# Editing a nanobody against a Falkowbacteria response regulator domain

The target, a response regulatory domain-containing protein from Candidatus Falkowbacteria: MGTQTKATILIVDDEQVIRDLLRRCLEGNDYEVLLAQNGSEGVRIFLENQGKINLIILDMLMPGGMGGEQVLGQIREVDAQVKVLICSGFFSPDHMEILRQLGIAGIIKKPCLPREFMQEVEKALQP

The starting nanobody: QVQLQESGGGLVQAGGSLRLSCAASGRTFSIFVMGWFRQAPGKEREFVAAVLRFSGLAYYADSVKGRFTISRDNAKNTVFLQMNSLKPEDTAVYYCAGARSSRELGSGESYLYWGKGTQVTVSS

Backbone model:
């Protein structure tokens, strides 16, 4: 028997087309989705929903504001456990070391097919 | 793997101001908390202030609240301590320290990296 929703997932990405695509994929697979269009909104929504969010899908490059490294860092200052998947088309060695030390559940390289995206989400949510 | 170097200490009259700096070098990516401790002659080292790398939240010992301000420039790997309204009781060697975790910010045991210290002397 399936459940009503499998988990609650926060998407932090500044591109509406990407947010809508990922939301459709997740909702189509019985996940509850919260959306943030920038890093500051992502941190705010997370803090307002502590304990309710099971996974964060976080874009690293969000120009004009708080980037993904800053979002992850601020989240880890209050929650060491919530699972985070990082989305990016580019990774530097310095960024990778910081992400590893802050703790991530995995990486999704852009561009990414919906099937590959859902596989990483389901892997990250496994106990 | 991280070296911390303090600067900006010196002699100042009571009521005056002084700004300490601490430059970090090496594998600074592992430092998520930067702080200041101080040790007066014959006393134990005590917590002064700390700042978190990502949120920028700052924490202060009660004895310095309202007088001292800690800040951090992550691009330059530098932390600052602005000390205003200085009192003779603030006379001490001030140490910069770094930690990987925000747990127990006031305990020196939580800090892995330490500078050599800079003397601050406040005359009456």
């Amino acid at each position: 028997m399936g459940t009503q929703t499998k988990a609650t997932i926060l998407i932090v990405d500044d591109e509406q087309v990407i947010r809508d695509l990922l939301r459709r994929c997740l909702e189509g697979n019985d996940y509850e989705v919260l959306l943030a269009q920038n890093g500051s909104e992502g941190v705010r929504i997370f803090l307002e929903n502590q304990g309710k969010i099971n996974l964060i899908i976080l874009d690293m490059l969000m120009p004009g504001g708080m980037g993904g490294e800053q979002v992850l860092g601020q989240i880890r200052e209050v929650d060491a456990q919530v699972k985070v998947l990082i989305c990016s088309g580019f990774f530097s060695p310095d960024h990778m070391e910081i992400l590893r030390q802050l703790g991530i559940a995995g990486i999704i390289k852009k561009p990414c097919l919906p099937r590959e995206f859902m596989q990483e989400v389901e892997k990250a949510l496994q106990p | 793997q991280v070296q911390l170097q303090e600067s900006g200490g010196g002699l100042v009259q009571a009521g005056g101001s002084l700004r300490l700096s601490c430059a970090a070098s090496g594998r600074t990516f592992s430092i998520f908390v930067m702080g200041w401790f101080r040790q007066a002659p014959g006393k134990e080292r005590e917590f002064v202030a700390a700042v978190l790398r990502f949120s920028g939240l700052a924490y202060y010992a009660d004895s310095v609240k309202g007088r001292f301000t800690i800040s951090r420039d992550n691009a330059k790997n530098t932390v600052f301590l602005q000390m205003n309204s200085l009192k003779p009781e603030d006379t001490a060697v001030y140490y910069c320290a770094g930690a990987r975790s925000s747990r127990e910010l006031g305990s020196g045991e939580s800090y892995l990296y330490w500078g050599k210290g800079t003397q601050v002397t406040v005359s009456s």

The site lay on helices of the target. From the nanobody's CDR1, Phe29 and Phe32 rested against target Ile98 and Leu102, respectively. In CDR2, Phe54 lay across target Gln70, Gly73, Gln74, Glu77 and Leu102, while Leu52 and Ser55 also met Glu77.

Every structure and binding outcome here was computed, and none was measured. Numbering is sequential along each chain, without an antibody scheme. Edited residues always belong to the nanobody, and the partners they touch to the target.

## F29Y, S30N, F32L and F54V

This mutant replaced all three interface phenylalanines, along with Ser30, which grazed Gln101. Predicted binding was reduced. The mutant could not be placed reliably on the target. Valine may cover too little of the surface that Phe54 occupied, though any of the edits could have contributed.

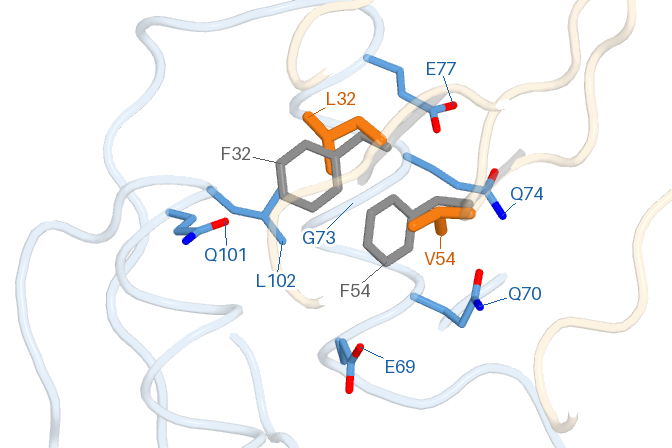
F54V and F32L near target Gln70, Gln74, Glu77 and Leu102, with old side chains gray, new ones orange and target residues blue. Each close-up shows one of several predicted models, with close polar atoms joined by dashes; only those that persist from model to model count as bonds in the text.

## T28N, F29P, L57I and L112A

Phe29 touched Ile98, whereas Thr28, Leu57 and Leu112 had no lasting partners. The modelled interaction got stronger, and all four edits were kept.

Pro29 met Ile98, Gln101 and Leu102, and Asn28 brushed Gln101; Ile57 and Ala112 made no steady contact. Proline's compact, rigid ring may have seated CDR1 closer to the helix, although its effect was not isolated.

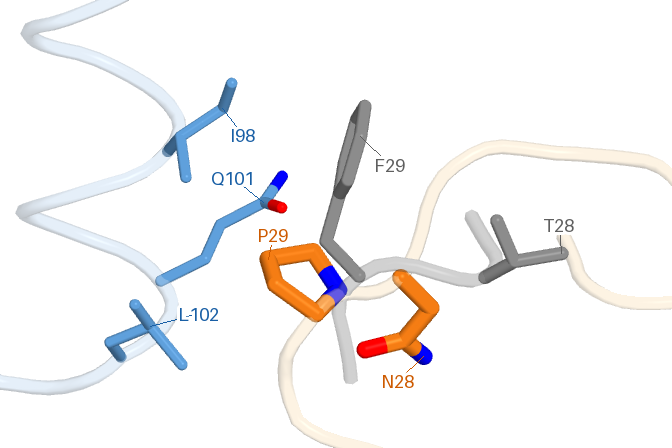
F29P and T28N beside target Ile98, Gln101 and Leu102.

## F32Y, L52V, R53E and F54Y

All four old residues engaged Glu77: Phe32 and Leu52 through packing, Arg53 through its backbone, and Phe54 through both. The mutant was a much poorer predicted binder than the best design so far. Its position was uncertain, but a new negative charge at 53, near Glu77, is one plausible cause.

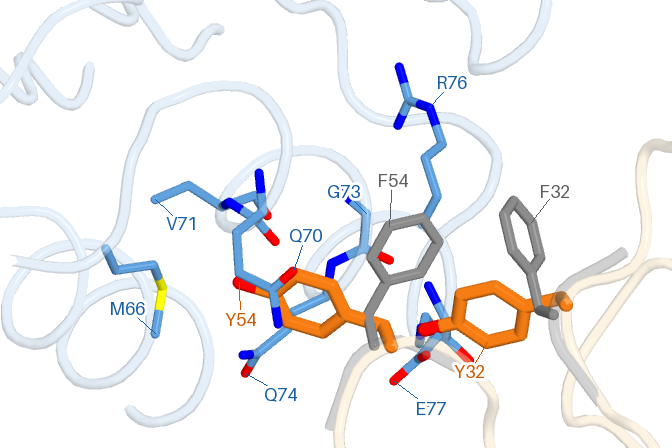
F54Y and F32Y near target Gln70, Gln74, Arg76 and Glu77.

## R27H, P29G, L52M and F54L

Arg27 skimmed Asp94, Pro29 sat against Ile98, Gln101 and Leu102, and Leu52 and Phe54 met Glu77. Together, the edits were predicted to be very damaging, and no dependable complex emerged. Glycine may have loosened CDR1, while leucine lacked the flat ring that had lain over Gly73.

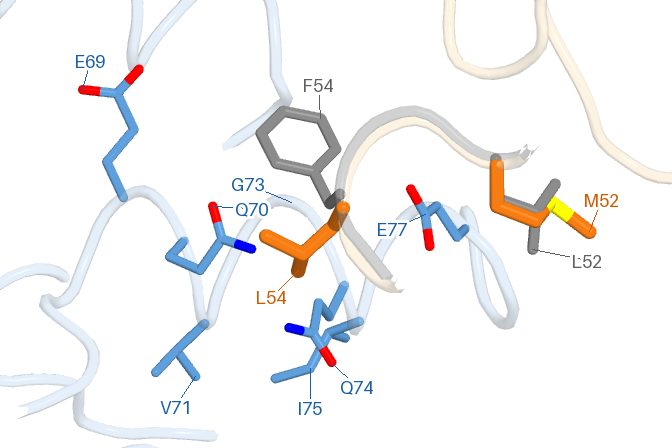
F54L and L52M near target Gln70, Gly73, Gln74 and Glu77.

## F32Y and S102N

Phe32 leaned on Arg76, Glu77 and Leu102, while Ser102 in CDR3 hydrogen-bonded to the Glu77 backbone. This mutant was expected to be a weaker binder. Its placement was unresolved. Both side chains grew, so crowding around Glu77 is a possible explanation.

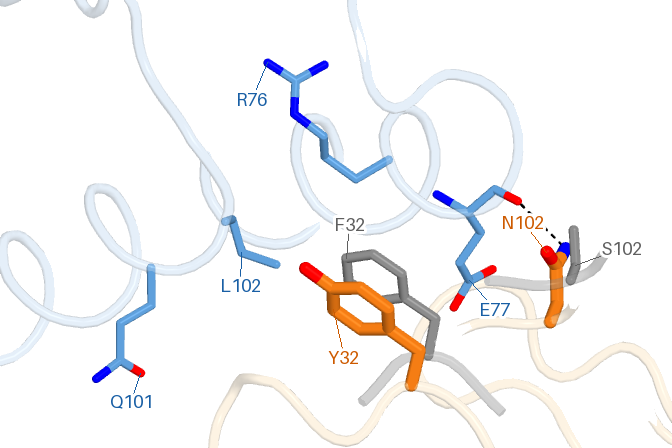
F32Y and S102N with target Arg76, Glu77, Gln101 and Leu102.

## F54N and S55T

Phe54 supplied broad packing and backbone hydrogen bonds to Gln70 and Glu77; Ser55 bonded to Glu77 through both backbone and side chain. Predicted binding fell sharply, with no trustworthy arrangement of the two proteins. Asparagine probably could not replace the ring's surface, and threonine's extra methyl may have disturbed the neighboring bonds.

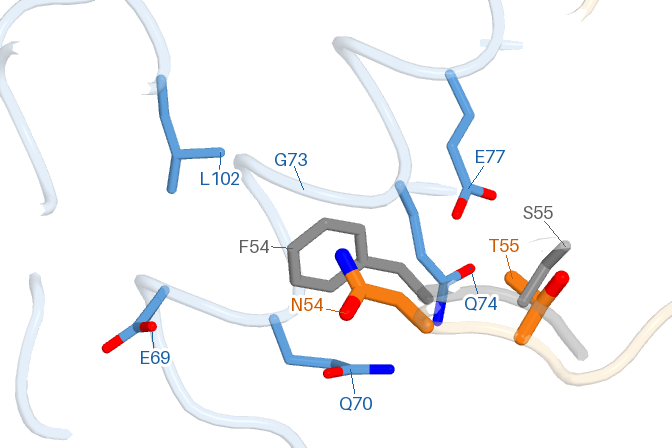
F54N and S55T near target Gln70, Gly73, Gln74 and Glu77.

## L52I and S102G

Leu52 rested against Glu77, and Ser102 bonded to that residue's backbone. The modelled interaction became far weaker, and the binding geometry was unclear. Glycine removed a hydroxyl, and isoleucine moved a branch next to the backbone; either might have unsettled the contacts around Glu77.

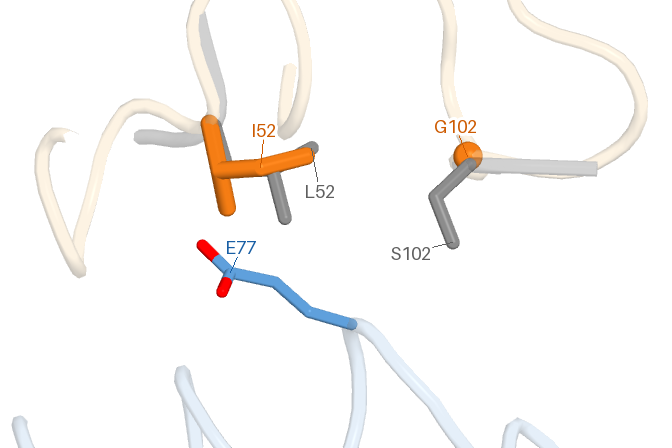
L52I and S102G around target Glu77.

## F32L and F54Y

Phe32 touched Arg76, Glu77 and Leu102, and Phe54 spanned the helix from Gln70 to Glu77. The pair was predicted to be advantageous and was carried forward.

Tyr54 preserved the ring's contacts and added packing and a hydrogen bond with Glu69, whose carboxylate suits a hydroxyl donor. Leu32 retained Arg76 and Glu77 but released Leu102. The new bond likely helped. Each edit had appeared earlier in a poorer predicted binder, showing how accompanying edits can obscure a substitution's value.

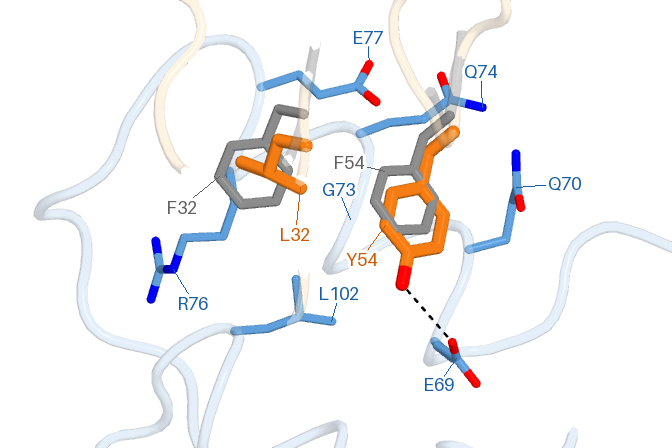
F54Y and F32L with target Glu69, Gln70, Arg76 and Glu77.

## N28T and A112D

Asn28 only brushed Gln101, and Ala112 had no steady partner. Predicted binding was essentially unchanged, so neither edit was adopted. Thr28 and Asp112 formed no persistent contacts, suggesting that little depended on these positions here.

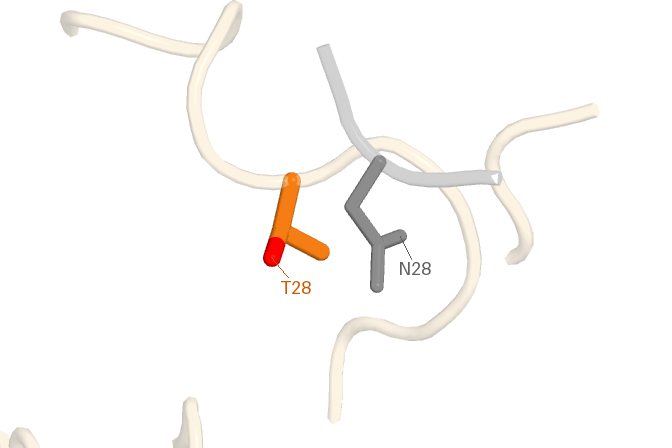
N28T, with no target residue near enough to draw.

## P29V, S30R, L32M and Y54F

Pro29 and Ser30 lay against Gln101, Leu32 met Arg76 and Glu77, and Tyr54 reached Glu69. The result was expected to be a much weaker binder.

Val29 scarcely met Gln101, and Phe54 lost Glu69. Met32 and Arg30 both reached Leu102, with Arg30 bonding to its backbone, but Arg30 also brought positive charge close to target Arg76. Repulsion and the lost Glu69 bond probably outweighed the added contacts.

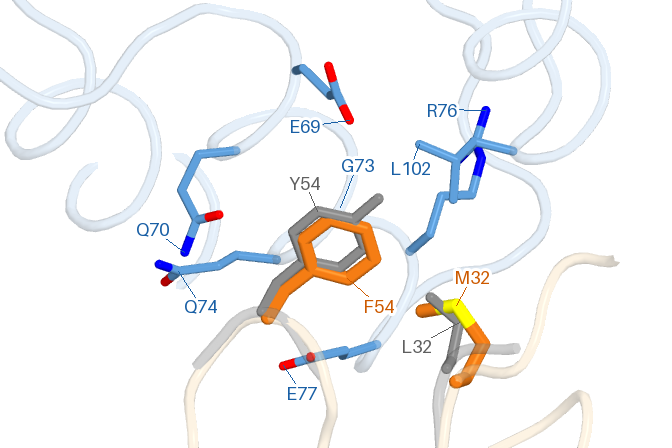
Y54F and L32M with target Glu69, Arg76, Glu77 and Leu102.

## P29N and L32E

Pro29 contacted Gln101, and Leu32 sat against Arg76 and Glu77. Predicted binding was greatly reduced, and the model found no convincing placement. Although a glutamate at 32 could pair with Arg76, it would also face Glu77 and might be costly to bury. Losing proline's rigidity may have contributed.

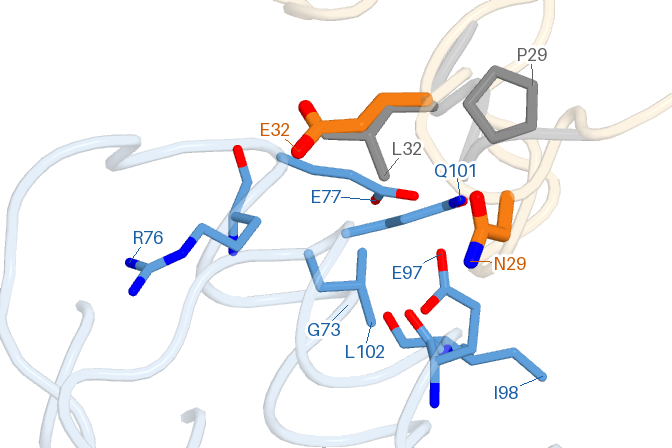
L32E and P29N near target Arg76, Glu77, Ile98 and Gln101.

## L52V, Y54Q, S55V and S102H

Leu52, Tyr54, Ser55 and Ser102 all engaged Glu77, the last three through hydrogen bonds. Replacing them was predicted to be severely damaging. No reliable complex remained, plausibly because the aromatic ring and both serine hydroxyls disappeared at once.

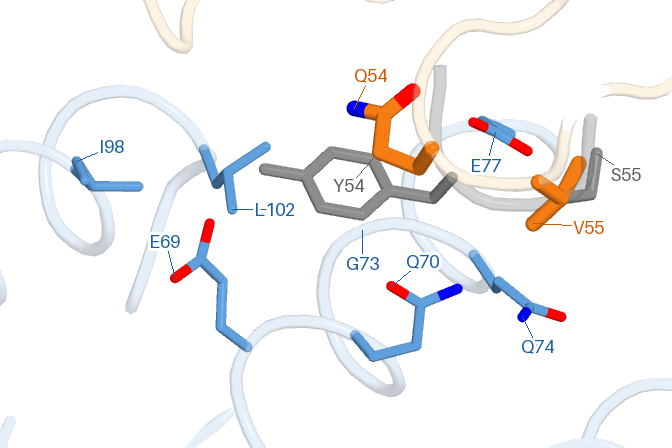
Y54Q and S55V near target Glu69, Gln70, Gln74 and Glu77.

## S30G and G106K

Ser30 lay against Gln101, while Gly106 had no regular partner. This mutant was a better predicted binder and became the best design so far. Gly30 lightly touched Gln101 and Leu102, and Lys106 made no steady contact, so the contacts do not explain the gain.

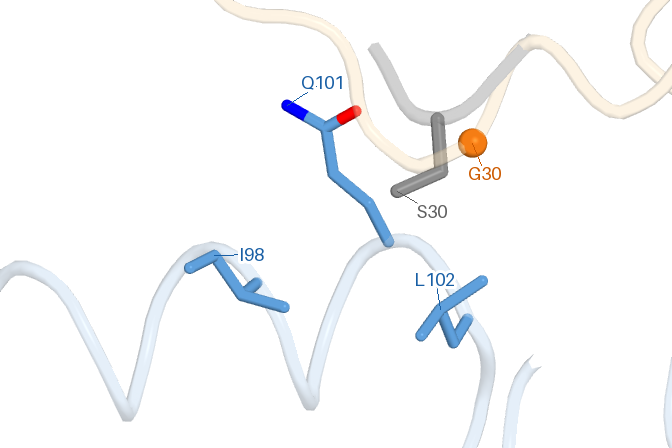
S30G beside target Ile98, Gln101 and Leu102.

## P29S and L52W

Pro29 rested on Ile98 and Gln101, and Leu52 on Glu77. The edits were predicted to be tolerated, with about the same binding, and were not kept.

Both new residues retained those partners, and Ser29 added a backbone hydrogen bond to Gln101. Elsewhere in the nanobody, Arg27 gained a salt bridge with Glu97 and contact with Gln101, and Arg100 bonded to the Gln101 backbone, while Ser102 lost its bond to Glu77. Gains and losses may have cancelled.

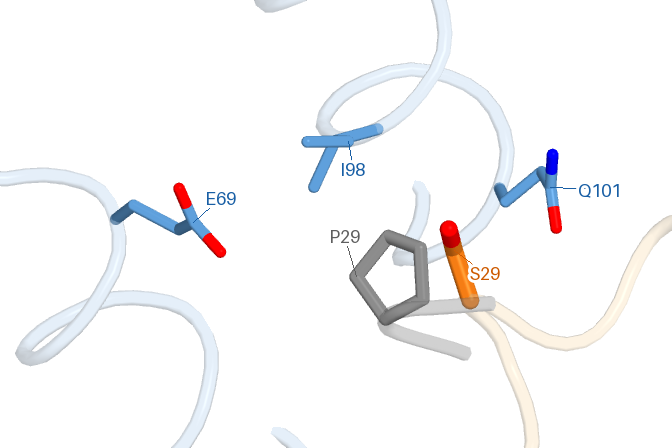
P29S with target Glu69, Ile98 and Gln101.

## R27I and R103S

Arg27 grazed Ile98 and Gln101, and Arg103 had no lasting contact. Predicted binding improved, and both edits were retained.

Neither new residue steadily touched the target. However, the nanobody's Asn28 now settled against Gln101, and its Arg100 hydrogen-bonded to both the backbone and side chain of Gln101. The benefit was probably indirect, perhaps through a shift in the loops.

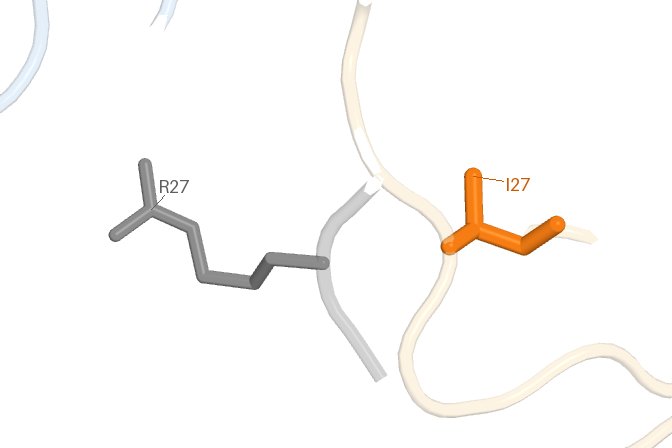
R27I, with no target residue within drawing range.

## P29T and G30E

Pro29 met Ile98 and Gln101, while Gly30 skimmed Gln101 and Leu102. The modelled interaction weakened greatly.

Thr29 traded its packing for a hydrogen bond to Gln101, which Glu30 only grazed. The nanobody also lost Asn28's contact with Gln101, Tyr54's packing against Glu69 and Arg100's bond to the Gln101 backbone. These scattered losses suggest that the whole interface shifted.

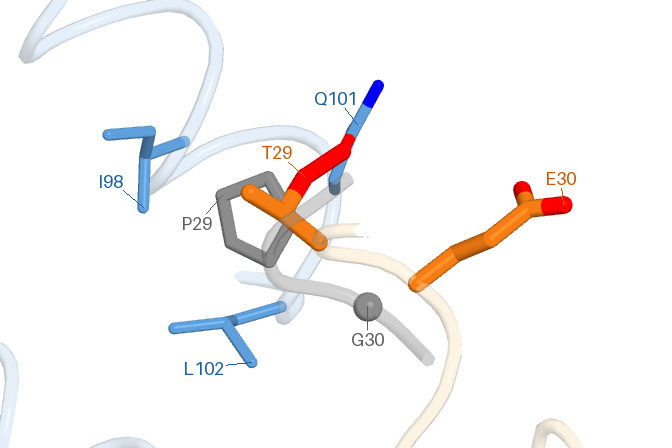
P29T and G30E beside target Ile98, Gln101 and Leu102.

## G30S and S55V

Gly30 lightly touched Gln101 and Leu102; Ser55 contacted Gln74 and bonded twice to Glu77. This mutant was a far poorer predicted binder and could not be positioned with confidence. Earlier designs had accommodated Ser30, making S55V the likelier cause: valine has no hydroxyl to offer Glu77.

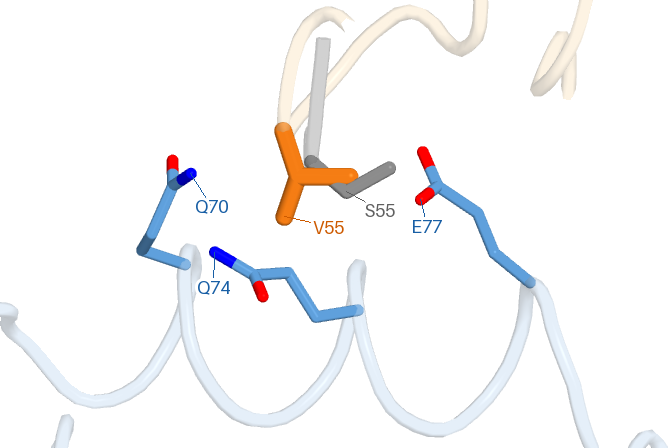
S55V near target Gln70, Gln74 and Glu77.

## The resulting design

The best design overall: QVQLQESGGGLVQAGGSLRLSCAASGINPGILVMGWFRQAPGKEREFVAAVLRYSGIAYYADSVKGRFTISRDNAKNTVFLQMNSLKPEDTAVYYCAGARSSSELKSGESYAYWGKGTQVTVSS

It carried R27I, T28N, F29P, S30G, F32L, F54Y, L57I, R103S, G106K and L112A. It was expected to be a much stronger binder than the starting nanobody, and its interface was modelled with confidence.

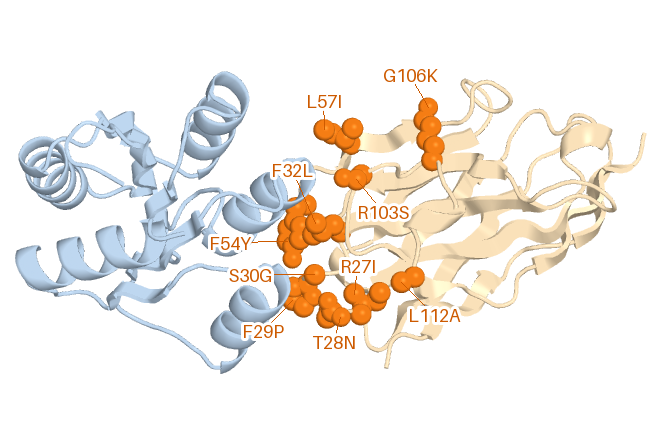
The final complex, with the target pale blue, the nanobody pale orange and side chains that differ from the start as orange spheres.

## What the predictions favor against this target

The predictions favored surrounding target Glu77 with hydrogen-bond donors: the nanobody's backbone at 53 to 55 and the small hydroxyl of Ser55, with Ser102 bonding to the Glu77 backbone. Position 54 suited an aromatic ring lying over Gly73, preferably tyrosine, which also reached Glu69. Leucines at 32 and 52 supplied nonpolar packing, and tryptophan was tolerated at 52 alongside P29S.

Near target Ile98 and Gln101, the favored arrangement was a compact Pro29, a minimal residue at 30, and Arg100 bonding to Gln101, with Asn28 in a supporting role.

The predictions argued against nonaromatic residues at 54, branched ones at 55, charges at 30, and acidic residues at 32 or 53, near Glu77. Because every mutant combined edits, these preferences remain inferences.